Point mutants of a nanobody designed against Synergistota phosphoglycolate phosphatase

Target, phosphoglycolate phosphatase from Synergistota: MTIECVIFDFDMTLVDSSYAVTESMNRVAEKEGLPGVTREDVLSVIGIPIRESWEKIWGRFEESWLTDFRAGFSQQEYAGILPFPGTVRVLEELSTRGVRLGIASNRQKPAPPLQVLKLDGYFDSVVGMDDVERGKPAPDMILKGMSDLGGRPDTTLFVGDTADDMAAGRSAGIRPVGLTTGFFTPEVLYSAGAWRVFDSVEDVLSLFEPGATACD

Starting binder, a 123-residue nanobody (VHH): QVQLVESGGGVVQPGRSLRLSCAASGFTSFAYAMGWYRQAPGKQRELVASIFWYVGSTNYADSVKGRFTISRDNSKNTMYLQMNSLKPEDTAVYYCARWSYLSWFRGDDEIYWGQGTQVTVSS

Co-folded model of the target and the binder:
Amino acid sequence: MTIECVIFDFDMTLVDSSYAVTESMNRVAEKEGLPGVTREDVLSVIGIPIRESWEKIWGRFEESWLTDFRAGFSQQEYAGILPFPGTVRVLEELSTRGVRLGIASNRQKPAPPLQVLKLDGYFDSVVGMDDVERGKPAPDMILKGMSDLGGRPDTTLFVGDTADDMAAGRSAGIRPVGLTTGFFTPEVLYSAGAWRVFDSVEDVLSLFEPGATACD
Amino acid sequence: QVQLVESGGGVVQPGRSLRLSCAASGFTSFAYAMGWYRQAPGKQRELVASIFWYVGSTNYADSVKGRFTISRDNSKNTMYLQMNSLKPEDTAVYYCARWSYLSWFRGDDEIYWGQGTQVTVSS
């Protein structure tokens, strides 16, 4: 069986969005005269709500800070978004092999950040929340992406970092590939339906070696 | 129809224990955390404890570390708060809450709330 299409999630799959969070917080800190934060500071509080996290980090919270933070994270703000080290290599290699590539992201509009990063040219389909009625874990955006690419379920992969990504892929009838680049363990990704789990996006290339998909 | 239903509140003497429960239904995302907030009279609602549902990692407010334990039962879609060595300052309405822990990447702070359950620690 040959893989002809790969659809990717964006945040924490192709790009390390934790740098963008850190930069947005530091823009708030600079504007408000607060102490700067490191990426490690951000990771230590990720997963608790933003207000409580900022009370831990800065000792207090103001609603106007959240408004400014959201502007830095809005679908129009892309400062600090950095590809993972293997992202460009994977996209180049798959493109060279004639694999059709897509994006399916719960961002409203994932195309603008792809354009800023100069990654948009790799993708024949870019699907965000504005393009579908239901986001992941519903299958809607993966089905749209597969249709846009002219893909078939048995020759299409979905690559993502969350349990919702695995569930969306299974619901769409395609094989989901999990990455531990986000916050989920291999055990959780497998229990949510992952077909394979890797530690980096470039490990996806191993699926394109002879015999790699035989144990389907 | 999403729903969070708390139970287990009551009146207890200082030094005693209570166990709160929160049953969740109607949610579709797996990328979430749940937690307990409390609100004492005249005070702001504060996060007491939280858990990344499928990952299992926990966070606690300093005021409850070592006394309170958050846990979950996946098969019942239920979260618990074991509250030991209760003090009068623990008196509050306790709220079950749920949010996406991916909200940081979207700048979103939406929290789903239960109705609350009263805990009273009288001296």
């Amino acid at each position: 069986m040959t893989i002809e299409c790969v659809i990717f999630d964006f945040d924490m799959t192709l790009v390390d969005s934790s740098y963008a969070v850190t930069e947005s917080m530091n823009r708030v800190a600079e504007k408000e005269g607060l102490p700067g934060v490191t990426r490690e500071d951000v990771l230590s509080v990720i997963g608790i709500p933003i207000r409580e996290s900022w009370e831990k980090i800065w000792g207090r919270f103001e609603e106007s800070w959240l408004t400014d933070f959201r502007a830095g994270f809005s679908q129009q703000e892309y400062a600090g978004i950095l590809p993972f080290p293997g992202t460009v290599r994977v996209l180049e290699e798959l493109s060279t092999r004639g694999v059709r590539l897509g994006i399916a992201s719960n961002r409203q509009k994932p195309a603008p950040p792809l354009q800023v990063l100069k990654l948009d040219g790799y993708f024949d389909s870019v699907v965000g929340m504005d393009d579908v009625e239901r986001g992941k874990p519903a299958p809607d955006m993966i089905l749209k992406g597969m249709s846009d690419l002219g893909g078939r379920p048995d020759t299409t992969l979905f690559v993502g970092d969350t349990a919702d990504d695995m569930a969306a892929g299974r619901s769409a009838g395609i094989r989901p590939v999990g990455l531990t680049t986000g916050f989920f363990t291999p055990e959780v990704l497998y229990s949510a339906g992952a077909w394979r789990v890797f530690d980096s996006v470039e490990d996806v290339l191993s699926l394109f070696e002879p015999g790699a998909t035989a144990c389907d | 129809q999403v729903q969070l239903v708390e139970s287990g509140g009551g009146v207890v003497q200082p030094g005693r224990s209570l166990r709160l429960s929160c049953a969740a239904s109607g949610f579709t995302s797996f990328a979430y955390a749940m937690g307990w907030y409390r609100q004492a009279p005249g005070k702001q609602r504060e996060l007491v404890a939280s858990i990344f549902w499928y990952v299992g990692s926990t966070n606690y407010a300093d005021s409850v570390k070592g006394r309170f334990t958050i846990s979950r039962d996946n098969s019942k879609n239920t979260m618990y708060l074991q509250m030991n060595s209760l003090k009068p300052e623990d008196t509050a309405v306790y709220y079950c809450a749920r949010w996406s822990y991916l909200s940081w990447f979207r700048g979103d702070d939406e929290i789903y709330w239960g109705q609350g359950t009263q805990v009273t620690v009288s001296s």

Residues are numbered sequentially along each chain, not by an antibody scheme. The site centers on the target loop from Ile46 to Pro49. Beside it lies a hydrophobic helical surface that includes Val21, Met25, Val45 and Ile50, and the binder's CDR3 covers both. CDR1 meets the target around Asp164, CDR2 lies by Gly47, Ile48 and Val188, and framework residues reach Glu52. Target Phe183 and Phe184 provide an aromatic patch.

All structures are predictions, and each outcome is computed from the predicted interface rather than measured. Every mutant is made from and compared with the baseline, the best design so far, which is initially the starting binder.

1. Ile111→Leu alters a CDR3 residue that rests against target Pro49. The mutant ranks about the same, and the baseline keeps isoleucine. Leucine also reaches Pro49, although binder Tyr101 loses its packing against target Gly47. The proline ring seems to accept either aliphatic isomer.

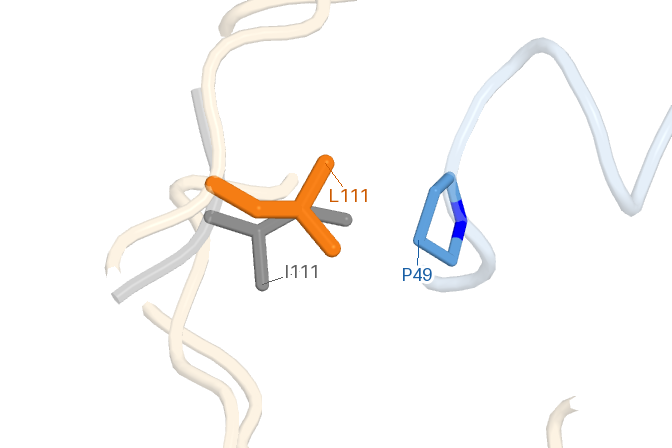
Ile111→Leu beside target Pro49, with the old side chain in gray, the new one in orange and the target in blue. Each close-up shows one of several predicted models, with close polar atoms joined by dashes; the discussion ignores those that don't recur across predictions.

2. Ser29→Leu replaces a CDR1 serine that hydrogen-bonds to target Asp164. The mutation is computed to be strongly unfavorable and is not kept. The mutant cannot be placed reliably on the target, so its contacts are unknown. Leucine both removes a hydroxyl and adds nonpolar bulk near a carboxylate, and this mutant alone cannot separate the two effects.

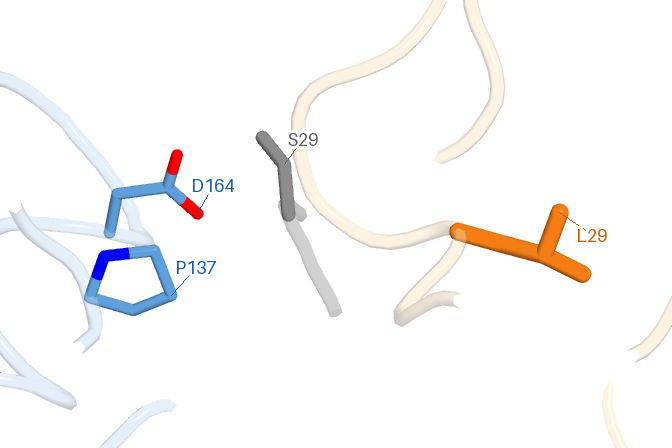
Ser29→Leu overlaid on the baseline pose, with target Pro137 and Asp164.

3. Ser29→Met substitutes an unbranched, flexible side chain for the same partner of target Asp164. It ranks far worse, and serine stays. Again the prediction yields no dependable complex. Because flexibility does not help, leucine's branching is probably not the cause of the previous result.

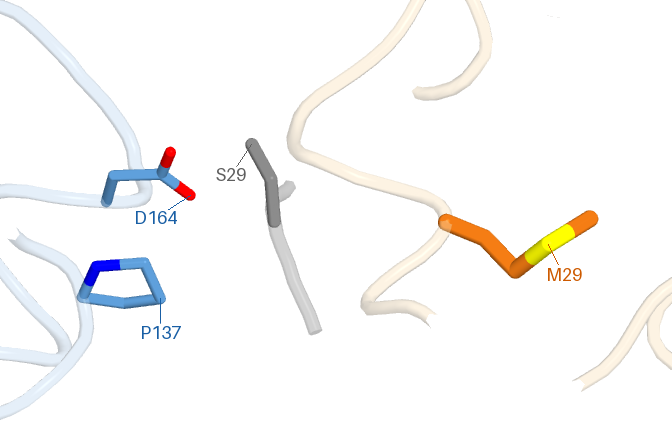
Ser29→Met overlaid on the baseline pose, with target Pro137 and Asp164.

4. Tyr101→Ser changes a CDR3 residue that lies against target Gly47, Phe183 and Phe184. The result ranks far worse and is set aside. Its binding mode is uncertain. Serine retains a hydroxyl but has no ring, so it presumably cannot cover the two phenylalanines as tyrosine does.

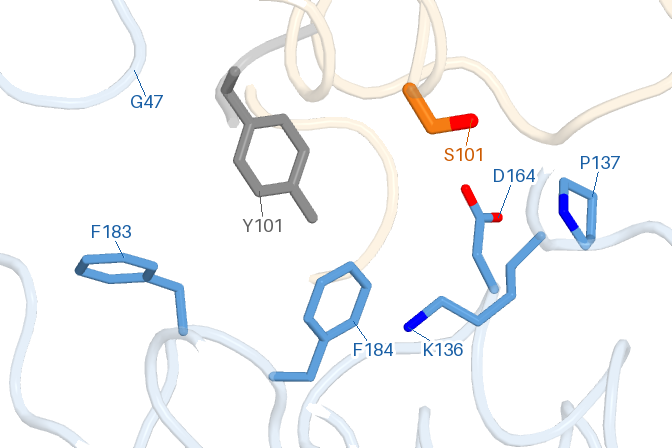
Tyr101→Ser superimposed on the baseline pose, near target residues including Gly47, Phe183 and Phe184.

5. Trp104→Tyr exchanges one aromatic residue for another in CDR3. The tryptophan contacts target Val21, Met25, Val45, Ile46, Ile50 and Ser53, and hydrogen-bonds to the backbone of Ile48. The exchange is computed to be highly unfavorable, leaving the baseline unchanged. No trustworthy pose emerges. Tyrosine may fail to reproduce the indole's hydrogen bond while pushing a hydroxyl into largely nonpolar surroundings.

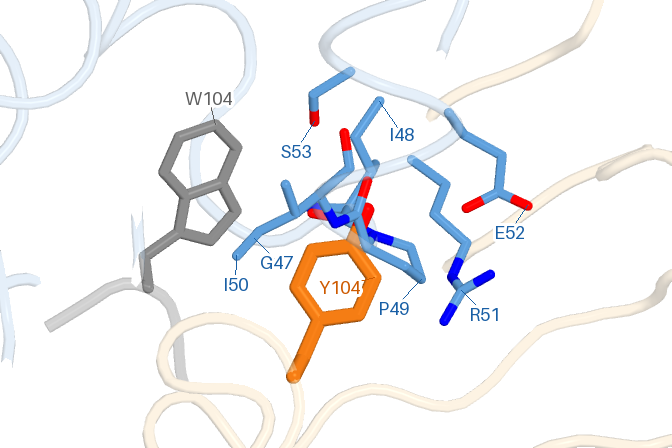
Trp104→Tyr overlaid on the baseline pose, along the target segment from Gly47 to Ser53.

6. Tyr54→Trp enlarges a CDR2 residue that only grazes target Val188. The ranking is essentially unchanged, and the mutation is not carried forward. Tryptophan settles more fully against Val188, but this added contact appears to count for little.

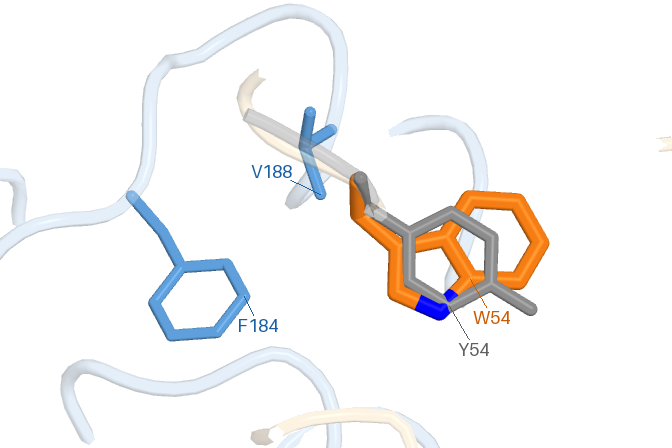
Tyr54→Trp with target Phe184 and Val188.

7. Trp99→Phe alters a CDR3 residue that hydrogen-bonds to the backbone of target Gly47 and lies over Ile48 and Pro49. This mutant ranks far worse, so tryptophan is retained. The modelled complex is too uncertain to assign contacts. Phenylalanine has a smaller ring and lacks the indole NH, and either difference could loosen the fit against the target loop.

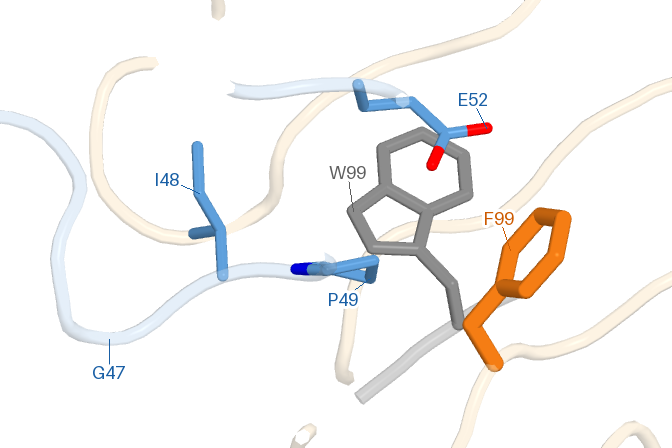
Trp99→Phe with target Gly47, Ile48, Pro49 and Glu52.

8. Tyr54→Ile puts a β-branched aliphatic residue where tyrosine brushes target Val188. It is computed to be roughly neutral, and the baseline stands. Isoleucine contacts both Phe184 and Val188 of the target, while binder Asn59 loses contact with target Ile48. The gain and the loss may offset each other.

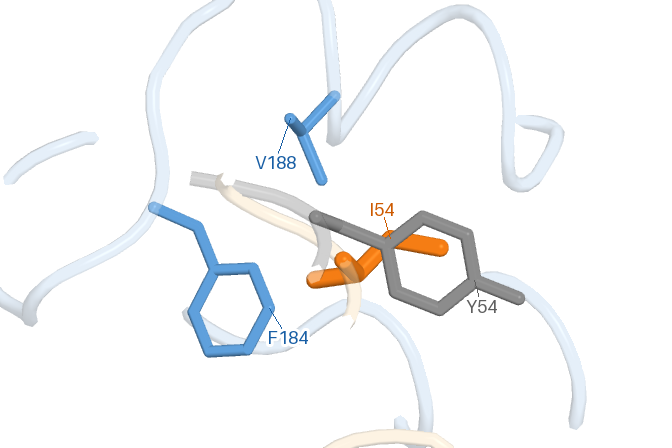
Tyr54→Ile with target Phe184 and Val188.

9. Phe30→Asp replaces a CDR1 residue that sits against target Ala163, Asp164 and Ala167 and whose backbone hydrogen-bonds to Asp164. The mutant ranks worse and is dropped. Its placement on the target is unreliable. Plausibly it suffers from losing nonpolar cover over the two alanines, from bringing a negative charge toward Asp164, or from both.

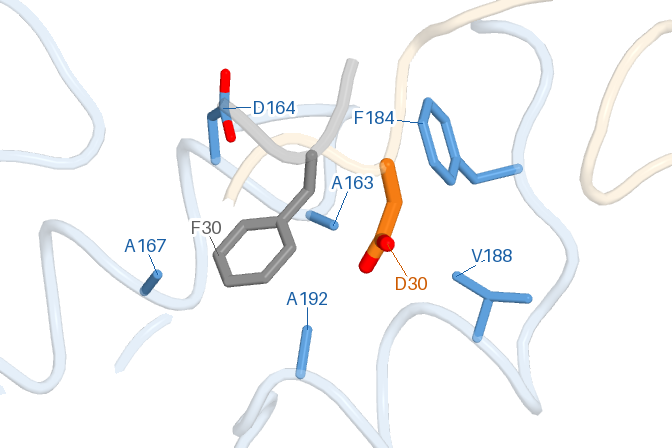
Phe30→Asp among target residues including Ala163, Asp164 and Ala167.

10. Trp104→Ile places a smaller, aliphatic side chain where tryptophan spans the target's hydrophobic helical surface and bonds to the Ile48 backbone. The mutant ranks far better and becomes the baseline. Isoleucine itself contacts only target Met25, but the surrounding interface shifts. Binder Ala33 now meets target Gly47, while binder Phe52 and Tyr101 trade their packing on Gly47 for target Phe184 and Ile46, respectively. Binder Phe105 loses target Met12. The likely reading is that the bulky indole, despite its extensive contacts, keeps the neighboring residues from seating well.

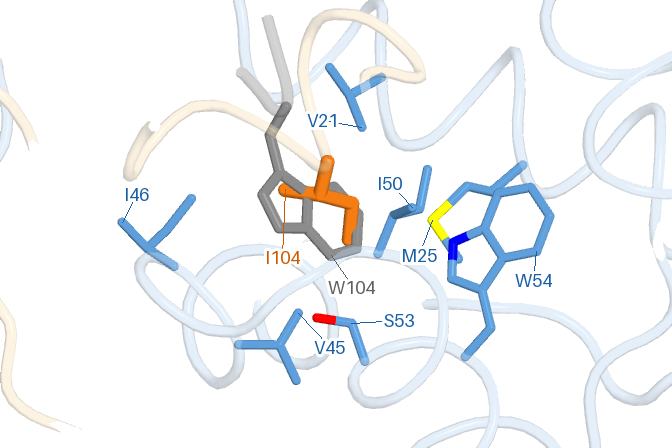
Trp104→Ile among target residues including Val21, Met25, Val45 and Ile50.

11. Tyr101→Lys changes a residue that now contacts target Ile46, Phe183 and Phe184 and shares a main-chain hydrogen bond with Gly47. Lysine is computed to be strongly unfavorable and is not adopted. No well-defined complex is predicted. Together with the serine mutant, this suggests that the patch needs a broad nonpolar face, which neither a short polar chain nor a long charged one supplies.

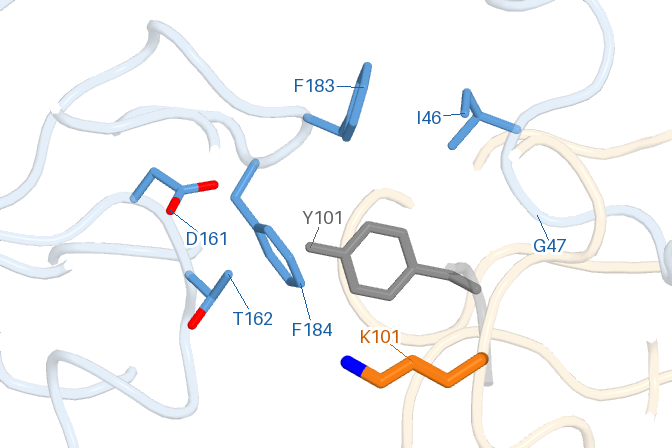
Tyr101→Lys superimposed on the baseline pose, near target residues including Ile46, Gly47, Phe183 and Phe184.

12. Ala31→Asp adds a carboxylate at a CDR1 position that touches target Phe184 in the baseline. The mutant ranks better, and Asp31 is carried forward with Ile104. Aspartate hydrogen-bonds to target Thr162 and to the backbone of Ala163 and Asp164, and it lies against Thr162, Asp164 and Phe184. Ala163 and Asp164 begin a helix, where free backbone NH groups are natural partners for a carboxylate. These bonds apparently outweigh repulsion from the nearby Asp164 side chain.

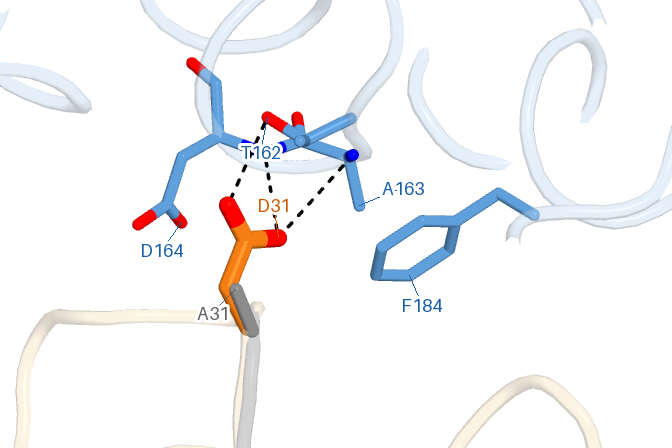
Ala31→Asp with target Thr162, Ala163, Asp164 and Phe184.

13. Ser29→Gly removes the side chain that hydrogen-bonds to target Asp164. The mutant ranks about level with the baseline, which keeps serine. Glycine makes only glancing contact with target Pro137 and Asp164. The hydrogen bond thus looks dispensable, at least with binder Asp31 present, and the leucine and methionine results more likely reflect their bulk.

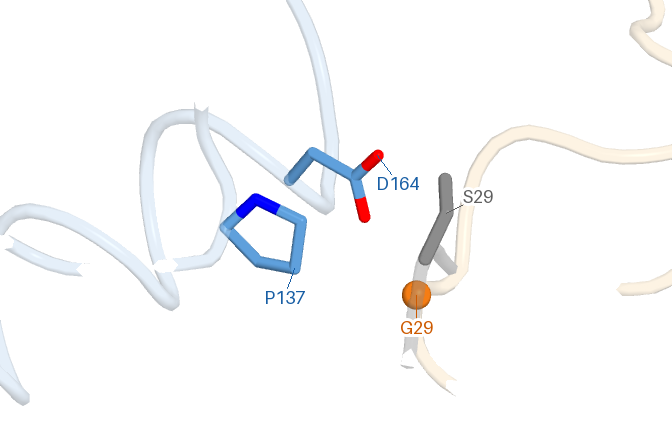
Ser29→Gly with target Pro137 and Asp164.

14. Asp109→Thr neutralizes a CDR3 residue that forms a salt bridge with target Arg70, touches Leu66 and lies near the like-charged Glu63. The change is computed to be highly unfavorable, so aspartate remains. The mutant has no reliable pose. Losing the ion pair with Arg70 probably costs more than is gained by easing repulsion from Glu63.

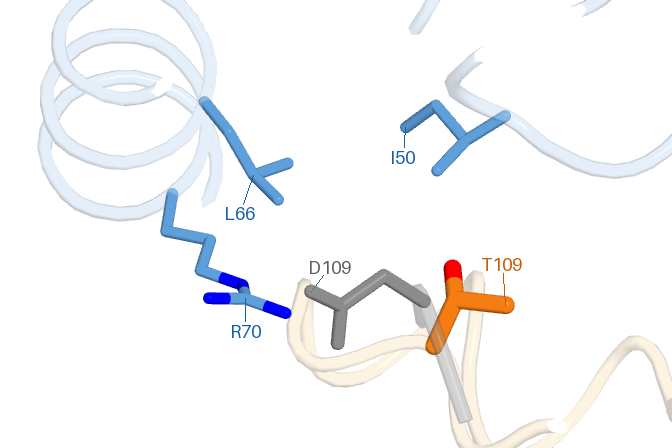
Asp109→Thr overlaid on the baseline pose, with target Ile50, Leu66 and Arg70.

15. Ile104→Trp restores the starting residue, now alongside Asp31, where isoleucine contacts target Met25 and Val45. It ranks far worse and is not kept. Tryptophan reaches target Val21, Val42, Val45, Ile46 and Ile50. However, binder Tyr101 loses its main-chain bond to target Gly47, and binder Ser103 loses its bonds to the backbone of target Ile48 and Ile50. This supports the inference that a large ring here displaces CDR3 from the target loop.

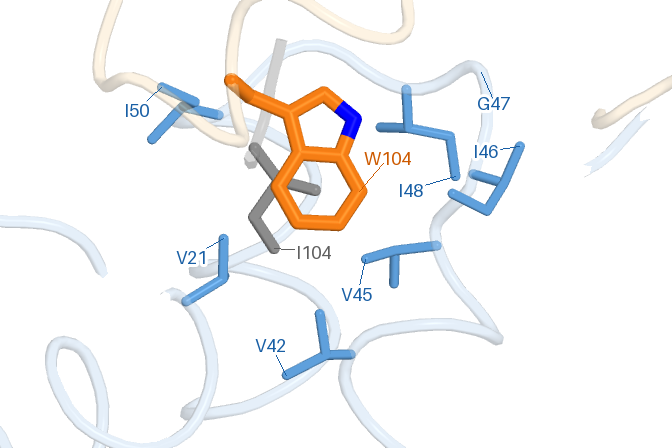
Ile104→Trp among target residues including Val21, Val42, Val45, Ile46 and Ile50.

16. Ile104→Phe sets a single nonpolar ring in place of the isoleucine next to target Met25 and Val45. The mutation is computed to be unfavorable, and isoleucine stays. Phenylalanine keeps both contacts and adds target Val21, Val42, Ile50 and Ser53. Yet the bonds from binder Tyr101 to target Gly47 and from binder Ser103 to target Ile48 disappear, as does the contact of binder Leu102 with target Phe183. Once more, wider local packing seems to come at the neighbors' expense. Size cannot be the whole explanation, since tyrosine ranks far below the larger tryptophan.

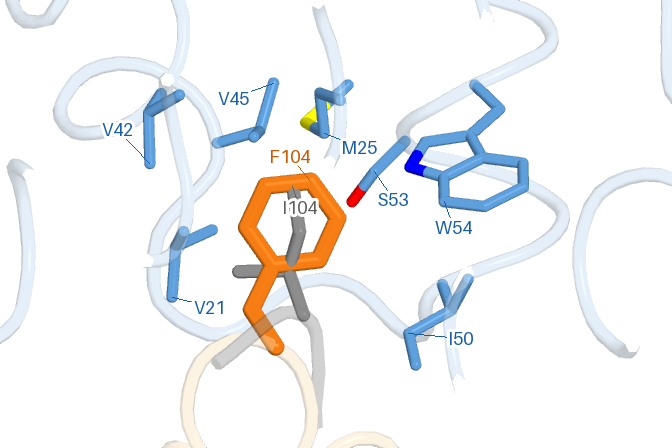
Ile104→Phe among target residues including Val21, Met25, Val42, Val45, Ile50 and Ser53.

17. Tyr54→Leu replaces the CDR2 tyrosine, which in this baseline rests on target Val188. The mutant ranks better and becomes the baseline. Leucine keeps the Val188 contact, and binder Phe30 loses its contact with target Ala163. These contacts do not explain the gain. Tryptophan and isoleucine appear here only on an earlier baseline, so they are not directly comparable with leucine.

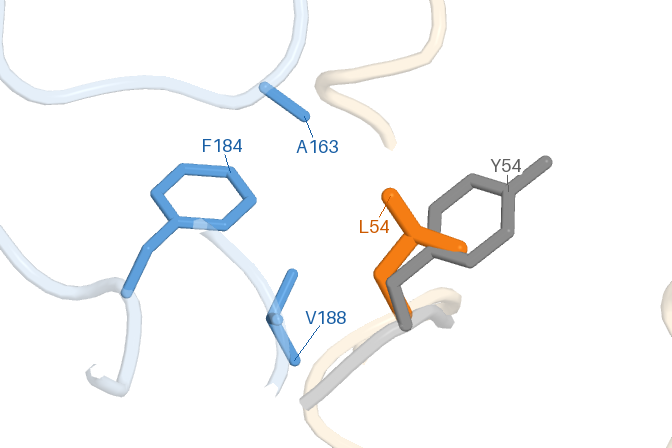
Tyr54→Leu with target Ala163, Phe184 and Val188.

The best design overall combines Ala31→Asp, Tyr54→Leu and Trp104→Ile. It ranks far better than the starting binder, and its interface is predicted with confidence.

Final sequence: QVQLVESGGGVVQPGRSLRLSCAASGFTSFDYAMGWYRQAPGKQRELVASIFWLVGSTNYADSVKGRFTISRDNSKNTMYLQMNSLKPEDTAVYYCARWSYLSIFRGDDEIYWGQGTQVTVSS

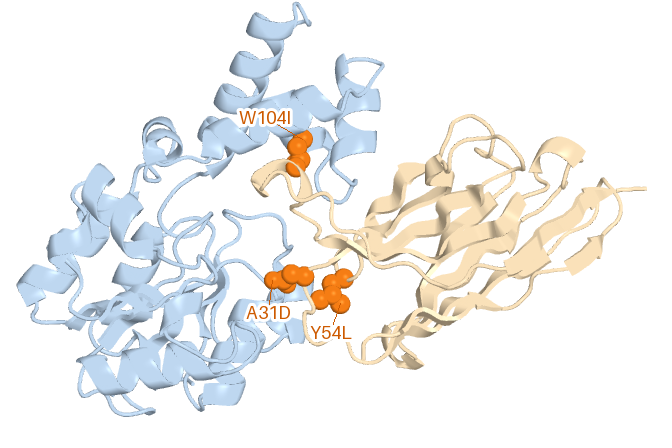
The whole final complex, with the target in pale blue, the binder in pale orange and the side chains that differ from the start as orange spheres.

Against this target, the predictions favor a CDR3 that hydrogen-bonds to the target backbone between Gly47 and Ile50, through binder Trp99, Tyr101 and Ser103. Position 99 prefers tryptophan to phenylalanine, and position 101 prefers the tyrosine ring to serine or lysine against target Phe183 and Phe184. At position 104, compact, nonpolar isoleucine is favored. Aromatic residues are best avoided there, even when they touch more of the target.

Negative charge is favored where it has a specific partner, with binder Asp109 facing target Arg70 and binder Asp31 at the helix start beside target Thr162. It is disfavored at binder position 30, where phenylalanine ranks better. Position 29 is best kept small, as serine or glycine rather than leucine or methionine. Binder positions 54 and 111 are more permissive among the largely hydrophobic residues examined: the predictions favor leucine against target Val188 and accept either isoleucine or leucine against target Pro49.